User: The target is the bacterial small ribosomal subunit protein uS15: MKRDQKKKIISSHGRHTKDTGSPEVQIAILSNRIESLSAHMKDHPKDEHSKRGLLGIVSKRRKLLNYMRTKKKEAYEVLINKLGIRK

The starting minibinder is: DGESDEEIVSELLELIEELLEDLKNGEISAEEALEEVIELVEVIFIIAKGNKELLEKVAESIMDIYDKNKNPEVKAIIAVAYKSIIEEIKKQ

In silico complex, binder last:
């Protein structure tokens, strides 16, 4: 992820411009990484390293989503609507 | 290689089963579970691109999950996933 794109994602999903480590921001960053890696793999379907990376990112994002759903339900619902992450 | 792809797909199927268990336990809604299952299925398509045999094994695994589950919401979500997998197989 490029530095400028990361700042844009943080601004739109964090409560404050300094909120760079929140679960909401991490999920948004991971969602962007899933899209980028998925697009990469369409051109490189035999890239075994990227396949393992994609599994890892998806697993991590799911764990963070589960955390928010159980601990931060209201923020979770705002996040999934704001990002276009399927509810 | 194909064996490595099969391992990755097996882990993705395990995540789908965990999601469906969360639905059965009331921890997530059917709408949330469907959306997450669809995302995981799309990841499976990326991993198994060009590997029709692996996708056919996935379809078999999904049908086994369908047959094991009695919860109507779980079965409905699995049916949607199965249809999507069959359509993807036809594209291969």
């Amino acid at each position: 992820m490029k530095r400028d794109q990361k700042k844009k994602i943080i601004s739109s999903h964090g409560r404050h411009t300094k909120d760079t480590g929140s679960p909401e921001v991490q999920i948004a960053i991971l969602s962007n990484r899933i899209e980028s890696l998925s697009a990469h793999m369409k051109d490189h379907p035999k890239d075994e390293h990227s396949k393992r990376g994609l599994l890892g990112i998806v697993s991590k994002r799911r764990k963070l989503l589960n955390y928010m759903r159980t601990k931060k339900k209201e923020a979770y619902e705002v996040l999934i609507n704001k990002l276009g992450i399927r509810k | 290689d194909g064996e490595s792809d099969e391992e990755i797909v097996s882990e993705l199927l395990e995540l789908i089963e965990e999601l469906l268990e969360d639905l059965k336990n009331g921890e997530i809604s059917a709408e949330e579970a469907l959306e997450e299952v669809i995302e995981l299925v799309e990841v499976i398509f990326i991993i198994a691109k060009g590997n029709k045999e692996l996708l056919e094994k996935v379809a078999e695994s999904i049908m086994d999950i369908y047959d094991k589950n009695k919860n109507p919401e779980v079965k409905a979500i699995i049916a949607v996933a199965y249809k999507s997998i069959i359509e993807e197989i036809k594209k291969q």

Where do they meet?

Expert: The binder's first two helices lie across a mostly helical target surface, where basic K51, R52, R61, R62 and R69 surround hydrophobic L54 and L55. Every structure and verdict here comes from computed predictions, with no affinity measured.

User: What do the binder substitutions I8→D, E18→W, L19→D and E39→D do?

Expert: The modelled interface deteriorates sharply. In the starting design, I8 of helix 1 nestles against target K51, R52 and L55, while E18 and E39 form salt bridges with target R62 and R61. The variant cannot be placed reliably, so its contacts are unknown, but aspartate probably makes a poor replacement for I8's hydrophobic bulk.

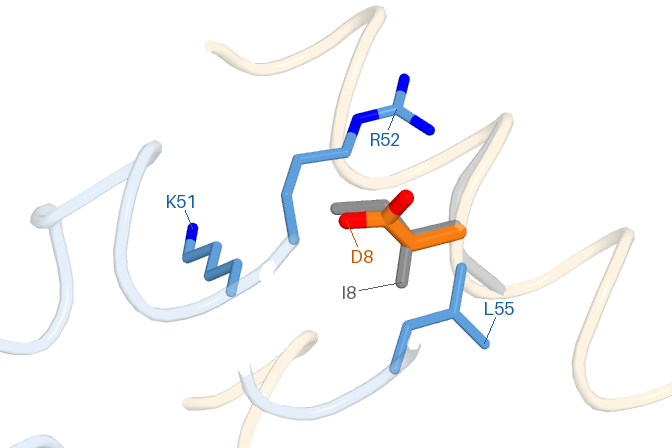
I8→D laid onto the starting pose near target K51, R52 and L55, with the old side chain gray, the new one orange and target residues blue. Dashes in these pictures mark polar contacts in a single prediction; the discussion ignores those that don't recur across predictions.

User: What about D5→N, L19→H, E35→R and E39→V?

Expert: The modelled interface deteriorates, and the pose becomes uncertain. The substitutions remove the charges that pair D5 with target K51 and E39 with target R61, and put arginine where E35 meets target K87. Losing acids may be costly against so basic a surface.

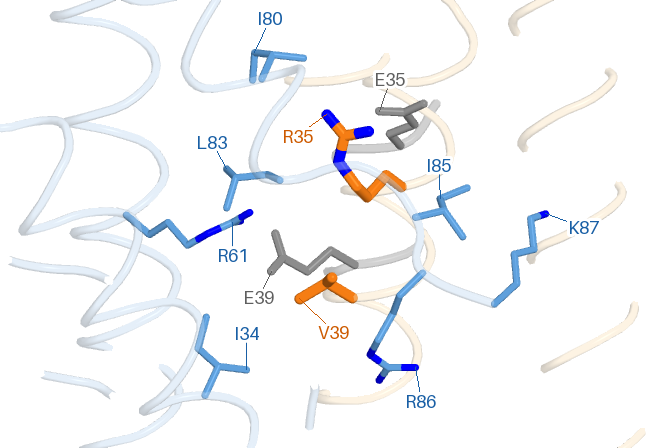
E35→R and E39→V with target R61, I80, L83 and K87.

User: And L15→Q with E32→N?

Expert: The modelled interface improves, making this the current lead. In helix 1, L15 only grazes target S59 and R62, whereas Q15 hydrogen-bonds to S59 and lies against R62, so an amide seems to suit this polar spot. Position 32 in helix 2 stays in light contact, now with target Y76, E77 and I80. Binder I47 gains a backbone hydrogen bond to target K51, while D22 loses its salt bridge to target R62. Neither substitution can take sole credit.

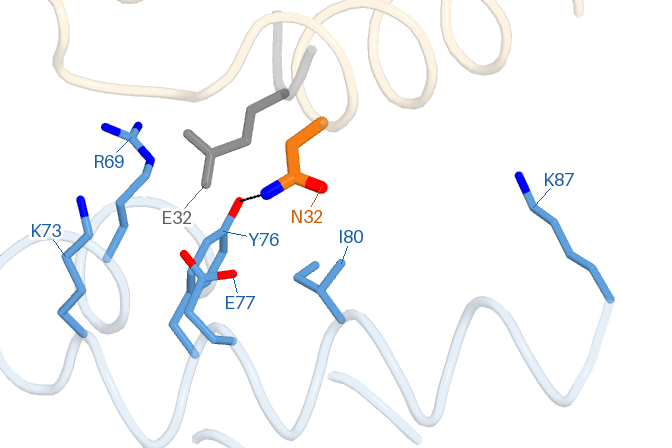
E32→N among target R69, K73, Y76, E77, I80 and K87.

User: How does that lead take D5→L, E7→A, E27→H and L40→K?

Expert: The modelled interface deteriorates severely, leaving no trustworthy pose. D5 and E7 of helix 1 pair with target K51 and R52 in the lead, which leucine and alanine cannot do. Lysine at 40 may also bring unwelcome charge near target V58.

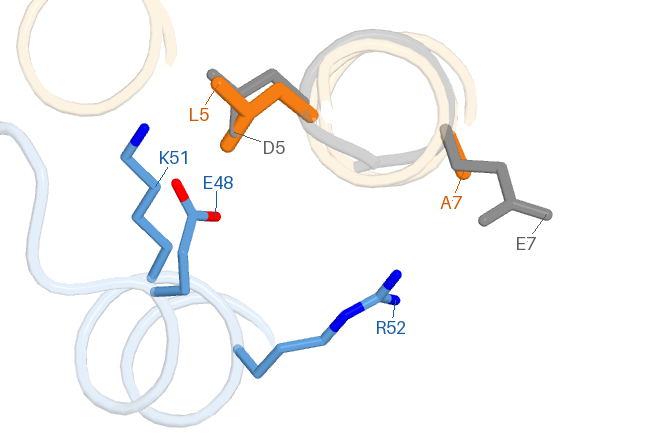
D5→L and E7→A laid onto the lead's pose near target E48, K51 and R52.

User: What happens with E11→Q, E18→M, E27→L and E36→R?

Expert: There is a large deterioration in the modelled interface, with no dependable placement. The binder gives up acids throughout, including E18, the partner of target R62. E36 in helix 2 skims that same arginine, so R36 could add repulsion.

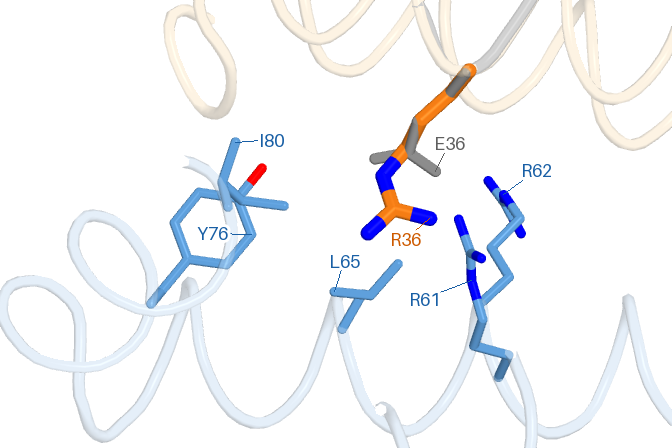
E36→R laid onto the lead's pose near target R61, R62, L65 and Y76.

User: How about L12→W, Q15→Y, D22→Y and I47→W?

Expert: The modelled interface deteriorates greatly, and the docking is unresolved. In the lead, L12 and I47 rest against target L55 and K51, Q15 bonds to target S59, and D22 now pairs with target R69. Bulky aromatic rings may crowd these sites while sacrificing the polar interactions.

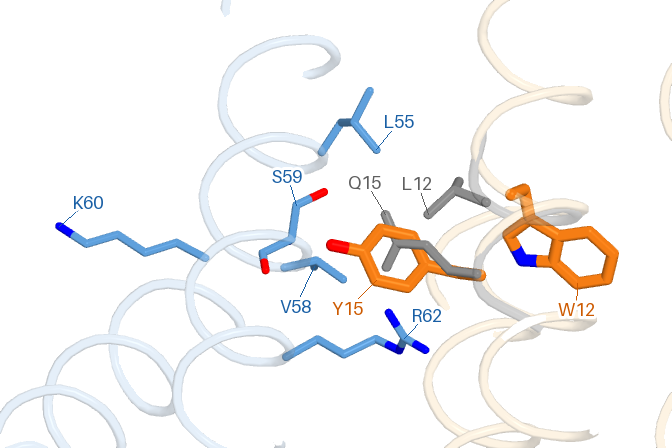
Q15→Y and L12→W laid onto the lead's pose near target L55, V58, S59 and R62.

User: What comes of S4→E and E42→K?

Expert: The modelled interface is essentially unchanged, so the lead stays. S4 in helix 1 brushes target R52, and the longer, charged E4 forms a salt bridge with it. Binder position 42 makes no lasting contact either way. Meanwhile, E39 loses its bridge to target R61, perhaps cancelling the gain.

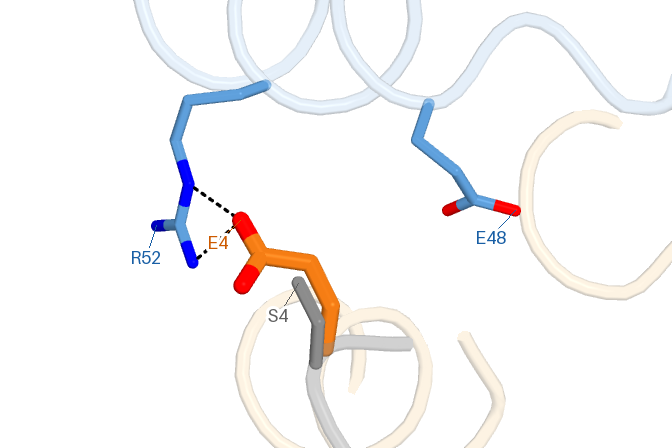
S4→E beside target E48 and R52.

User: And D22→Q with E39→S?

Expert: Here the modelled interface deteriorates. D22 and E39 form salt bridges with target R69 and R61, but neutral Q22 and S39 make only glancing contact. Binder L19 settles against target R62, apparently without compensating. Together, these acids seem to help hold the binder against the arginines.

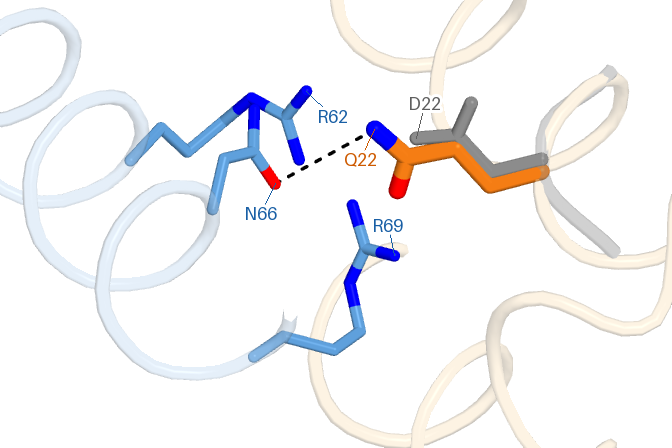
D22→Q near target R62, N66 and R69.

User: What do E18→Y and I46→Q give?

Expert: A steep deterioration of the modelled interface, with no credible pose. I46 in helix 2 sits against target S38, M41 and L54, a largely nonpolar patch that probably suits glutamine poorly. Tyrosine also removes the charge that pairs E18 with target R62.

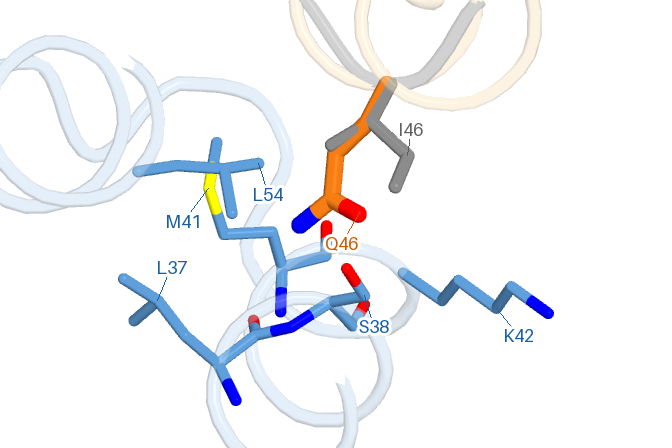
I46→Q laid onto the lead's pose near target S38, M41, K42 and L54.

User: How do L12→I, L19→R, E36→Q and K49→A fare?

Expert: The modelled interface deteriorates heavily, and the binder's position is unclear. L19 and E36 both border target R62, so adding a positive charge and removing a negative one there may be unfavorable. Alanine also cannot make the hydrogen bond from loop residue K49 to the target's K42 backbone.

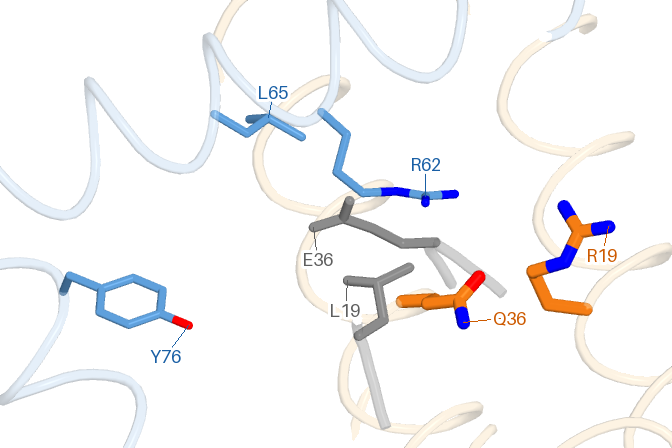
E36→Q and L19→R with target R62, L65 and Y76.

User: What about D5→K, E11→M, N32→H and V43→I?

Expert: The modelled interface deteriorates markedly, with no settled arrangement. K5 reverses the charge facing target K51, plausibly turning attraction into repulsion. E11 and V43 lie against target L55 and L54, but whether their replacements fit is unknown.

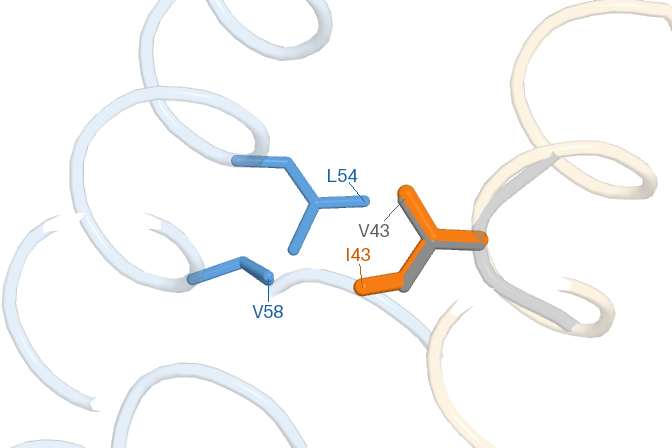
V43→I laid onto the lead's pose near target L54 and V58.

User: And E7→Y with I8→F?

Expert: This pair makes the modelled interface deteriorate sharply, leaving the pose in doubt. Tyrosine cannot keep E7's salt bridge to target R52. Phenylalanine preserves I8's hydrophobic character, but its broad ring may fit poorly among target K51, R52 and L55.

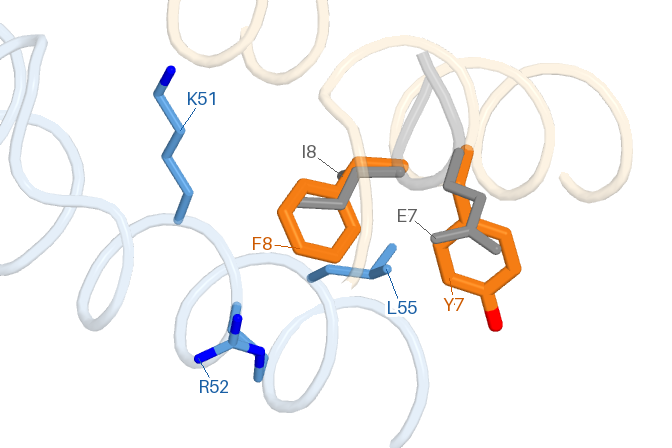
I8→F and E7→Y with target K51, R52 and L55.

User: What is the effect of D5→Y, Q15→H, I46→L and I47→S?

Expert: The modelled interface deteriorates by a wide margin, and no reliable pose emerges. Target K51 loses both its acidic partner D5 and the hydrophobic side chain of I47, while histidine may not reproduce Q15's bond to target S59. These changes mask whatever the conservative I46→L does.

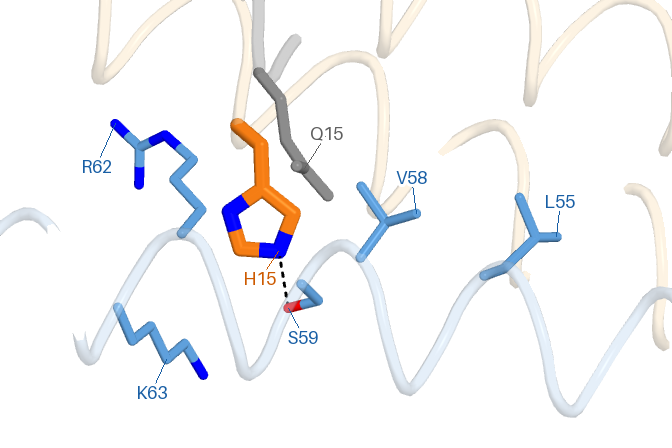
Q15→H among target L55, V58, S59, R62 and K63.

User: How about E11→R and E36→L?

Expert: The modelled interface deteriorates drastically, without a convincing placement. In the lead, E11 lies against target L55, and E36 lightly touches target R62, L65 and Y76. Those modest contacts do not explain so large a loss, though making the binder less negative might.

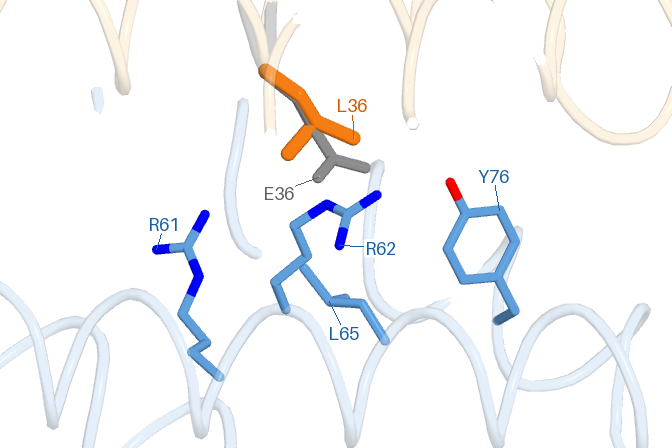
E36→L laid onto the lead's pose near target R61, R62, L65 and Y76.

User: What happens with E7→L and I8→R?

Expert: The result is a major deterioration in the modelled interface. L7 loses the salt bridge to target R52 and makes no persistent contact. R8 still leans on target K51 and L55 and gains a bridge to target E48, but its charge sits near target K51 and R52. Repulsion and the lost bridge probably outweigh the new one.

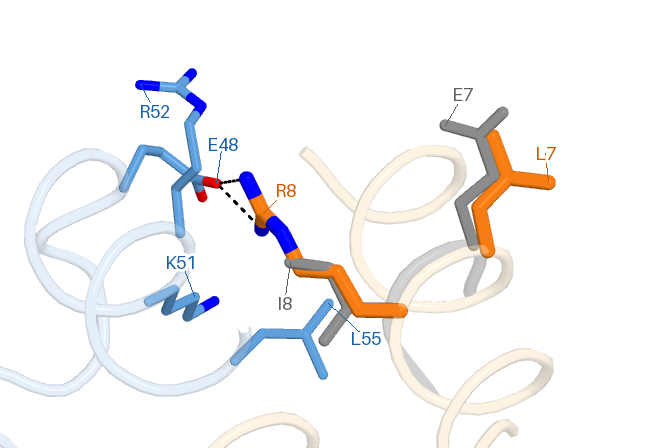
I8→R and E7→L with target E48, K51, R52 and L55.

User: And I8→V, E27→R, I46→M and K49→R?

Expert: The modelled interface deteriorates substantially, and the pose is undetermined. Valine may fill less of I8's space against target L55, while methionine reshapes the side chain facing target M41 and L54. Loop residue E27 bonds to target R69 through its backbone, so R27 could put positive charges close together.

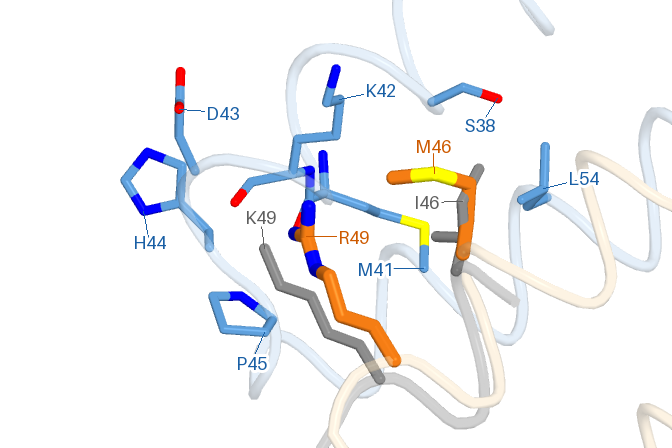
I46→M and K49→R with target S38, M41, K42, P45 and L54.

User: What do D5→E and E18→D do?

Expert: The modelled interface holds about steady, and the lead is retained. E5 keeps D5's salt bridge to target K51 and its proximity to target E48. The shorter D18 loses its bridge to target R62, suggesting that this pairing is dispensable, at least when the negative charge remains.

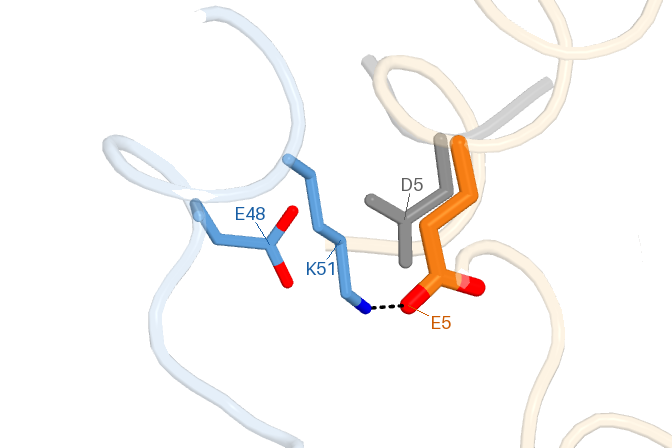
D5→E beside target E48 and K51.

User: How about D1→S, E35→I, I46→L and I78→A?

Expert: The modelled interface improves greatly, and this design becomes the current lead. E35 in helix 2 only skims target I80, whereas I35 fits against target I80, L83 and G84, plausibly adding a hydrophobic anchor. S1 removes an N-terminal acid from beside target E48, which may ease repulsion. L46 keeps target S38 and L54 while exchanging M41 for K42. Position 78 in helix 4 makes no sustained contact before or after. The individual contributions cannot be separated.

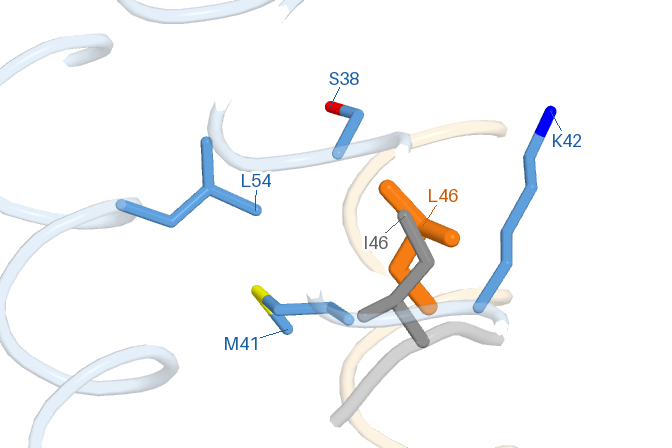
I46→L with target S38, M41, K42 and L54.

User: What do N32→D and E36→K do to that lead?

Expert: The modelled interface deteriorates severely, and the binder has no reliable placement. In this lead, N32 rests on target Y76 and hydrogen-bonds to target E77, while E36 bonds to Y76 and lies against target I80. Aspartate would face the like-charged E77, and lysine may disrupt the bond to Y76.

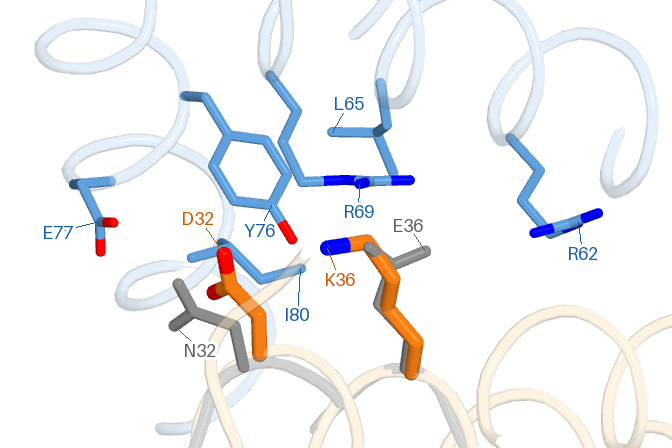
E36→K and N32→D laid onto the lead's pose near target R62, Y76, E77 and I80.

User: Which design comes out best overall?

Expert: The one carrying L15→Q and E32→N together with D1→S, E35→I, I46→L and I78→A. Its modelled interface is confidently predicted and greatly improved over the start: SGESDEEIVSELLEQIEELLEDLKNGEISAENALIEVIELVEVIFLIAKGNKELLEKVAESIMDIYDKNKNPEVKAIAAVAYKSIIEEIKKQ

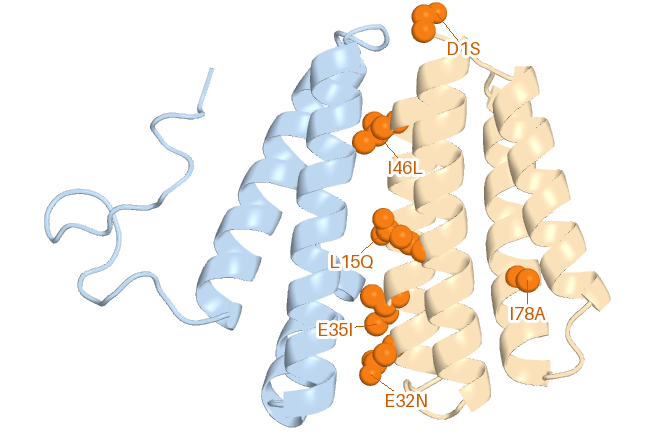
The whole final complex, with the target pale blue, the binder pale orange and side chains that differ from the start as orange spheres.

User: So what does this target want from a binder?

Expert: The predictions favor a spread of aliphatic contacts: binder I8 and L12 against target L55, V43 and L46 against target L54, I47 against target K51, and I35 against target I80, L83 and G84.

Around these, they favor acids facing the basic residues: binder position 5 for target K51, 7 and 11 for R52, 18 for R62, 22 for R69 and 39 for R61. Either acid appears to serve at 5 and 18. Hydrogen bonds complete the fit, from binder Q15 to target S59 and R62, N32 to target E77, and E36 to target Y76.

They disfavor stripping away those acids, adding positive charge near the target's lysines and arginines, crowding helix 1 with aromatics, or placing acids beside target E77. Every design replacing I8 or E36 is predicted to fare much worse. Because substitutions always come in groups, these preferences remain inferences, and real binding is unknown.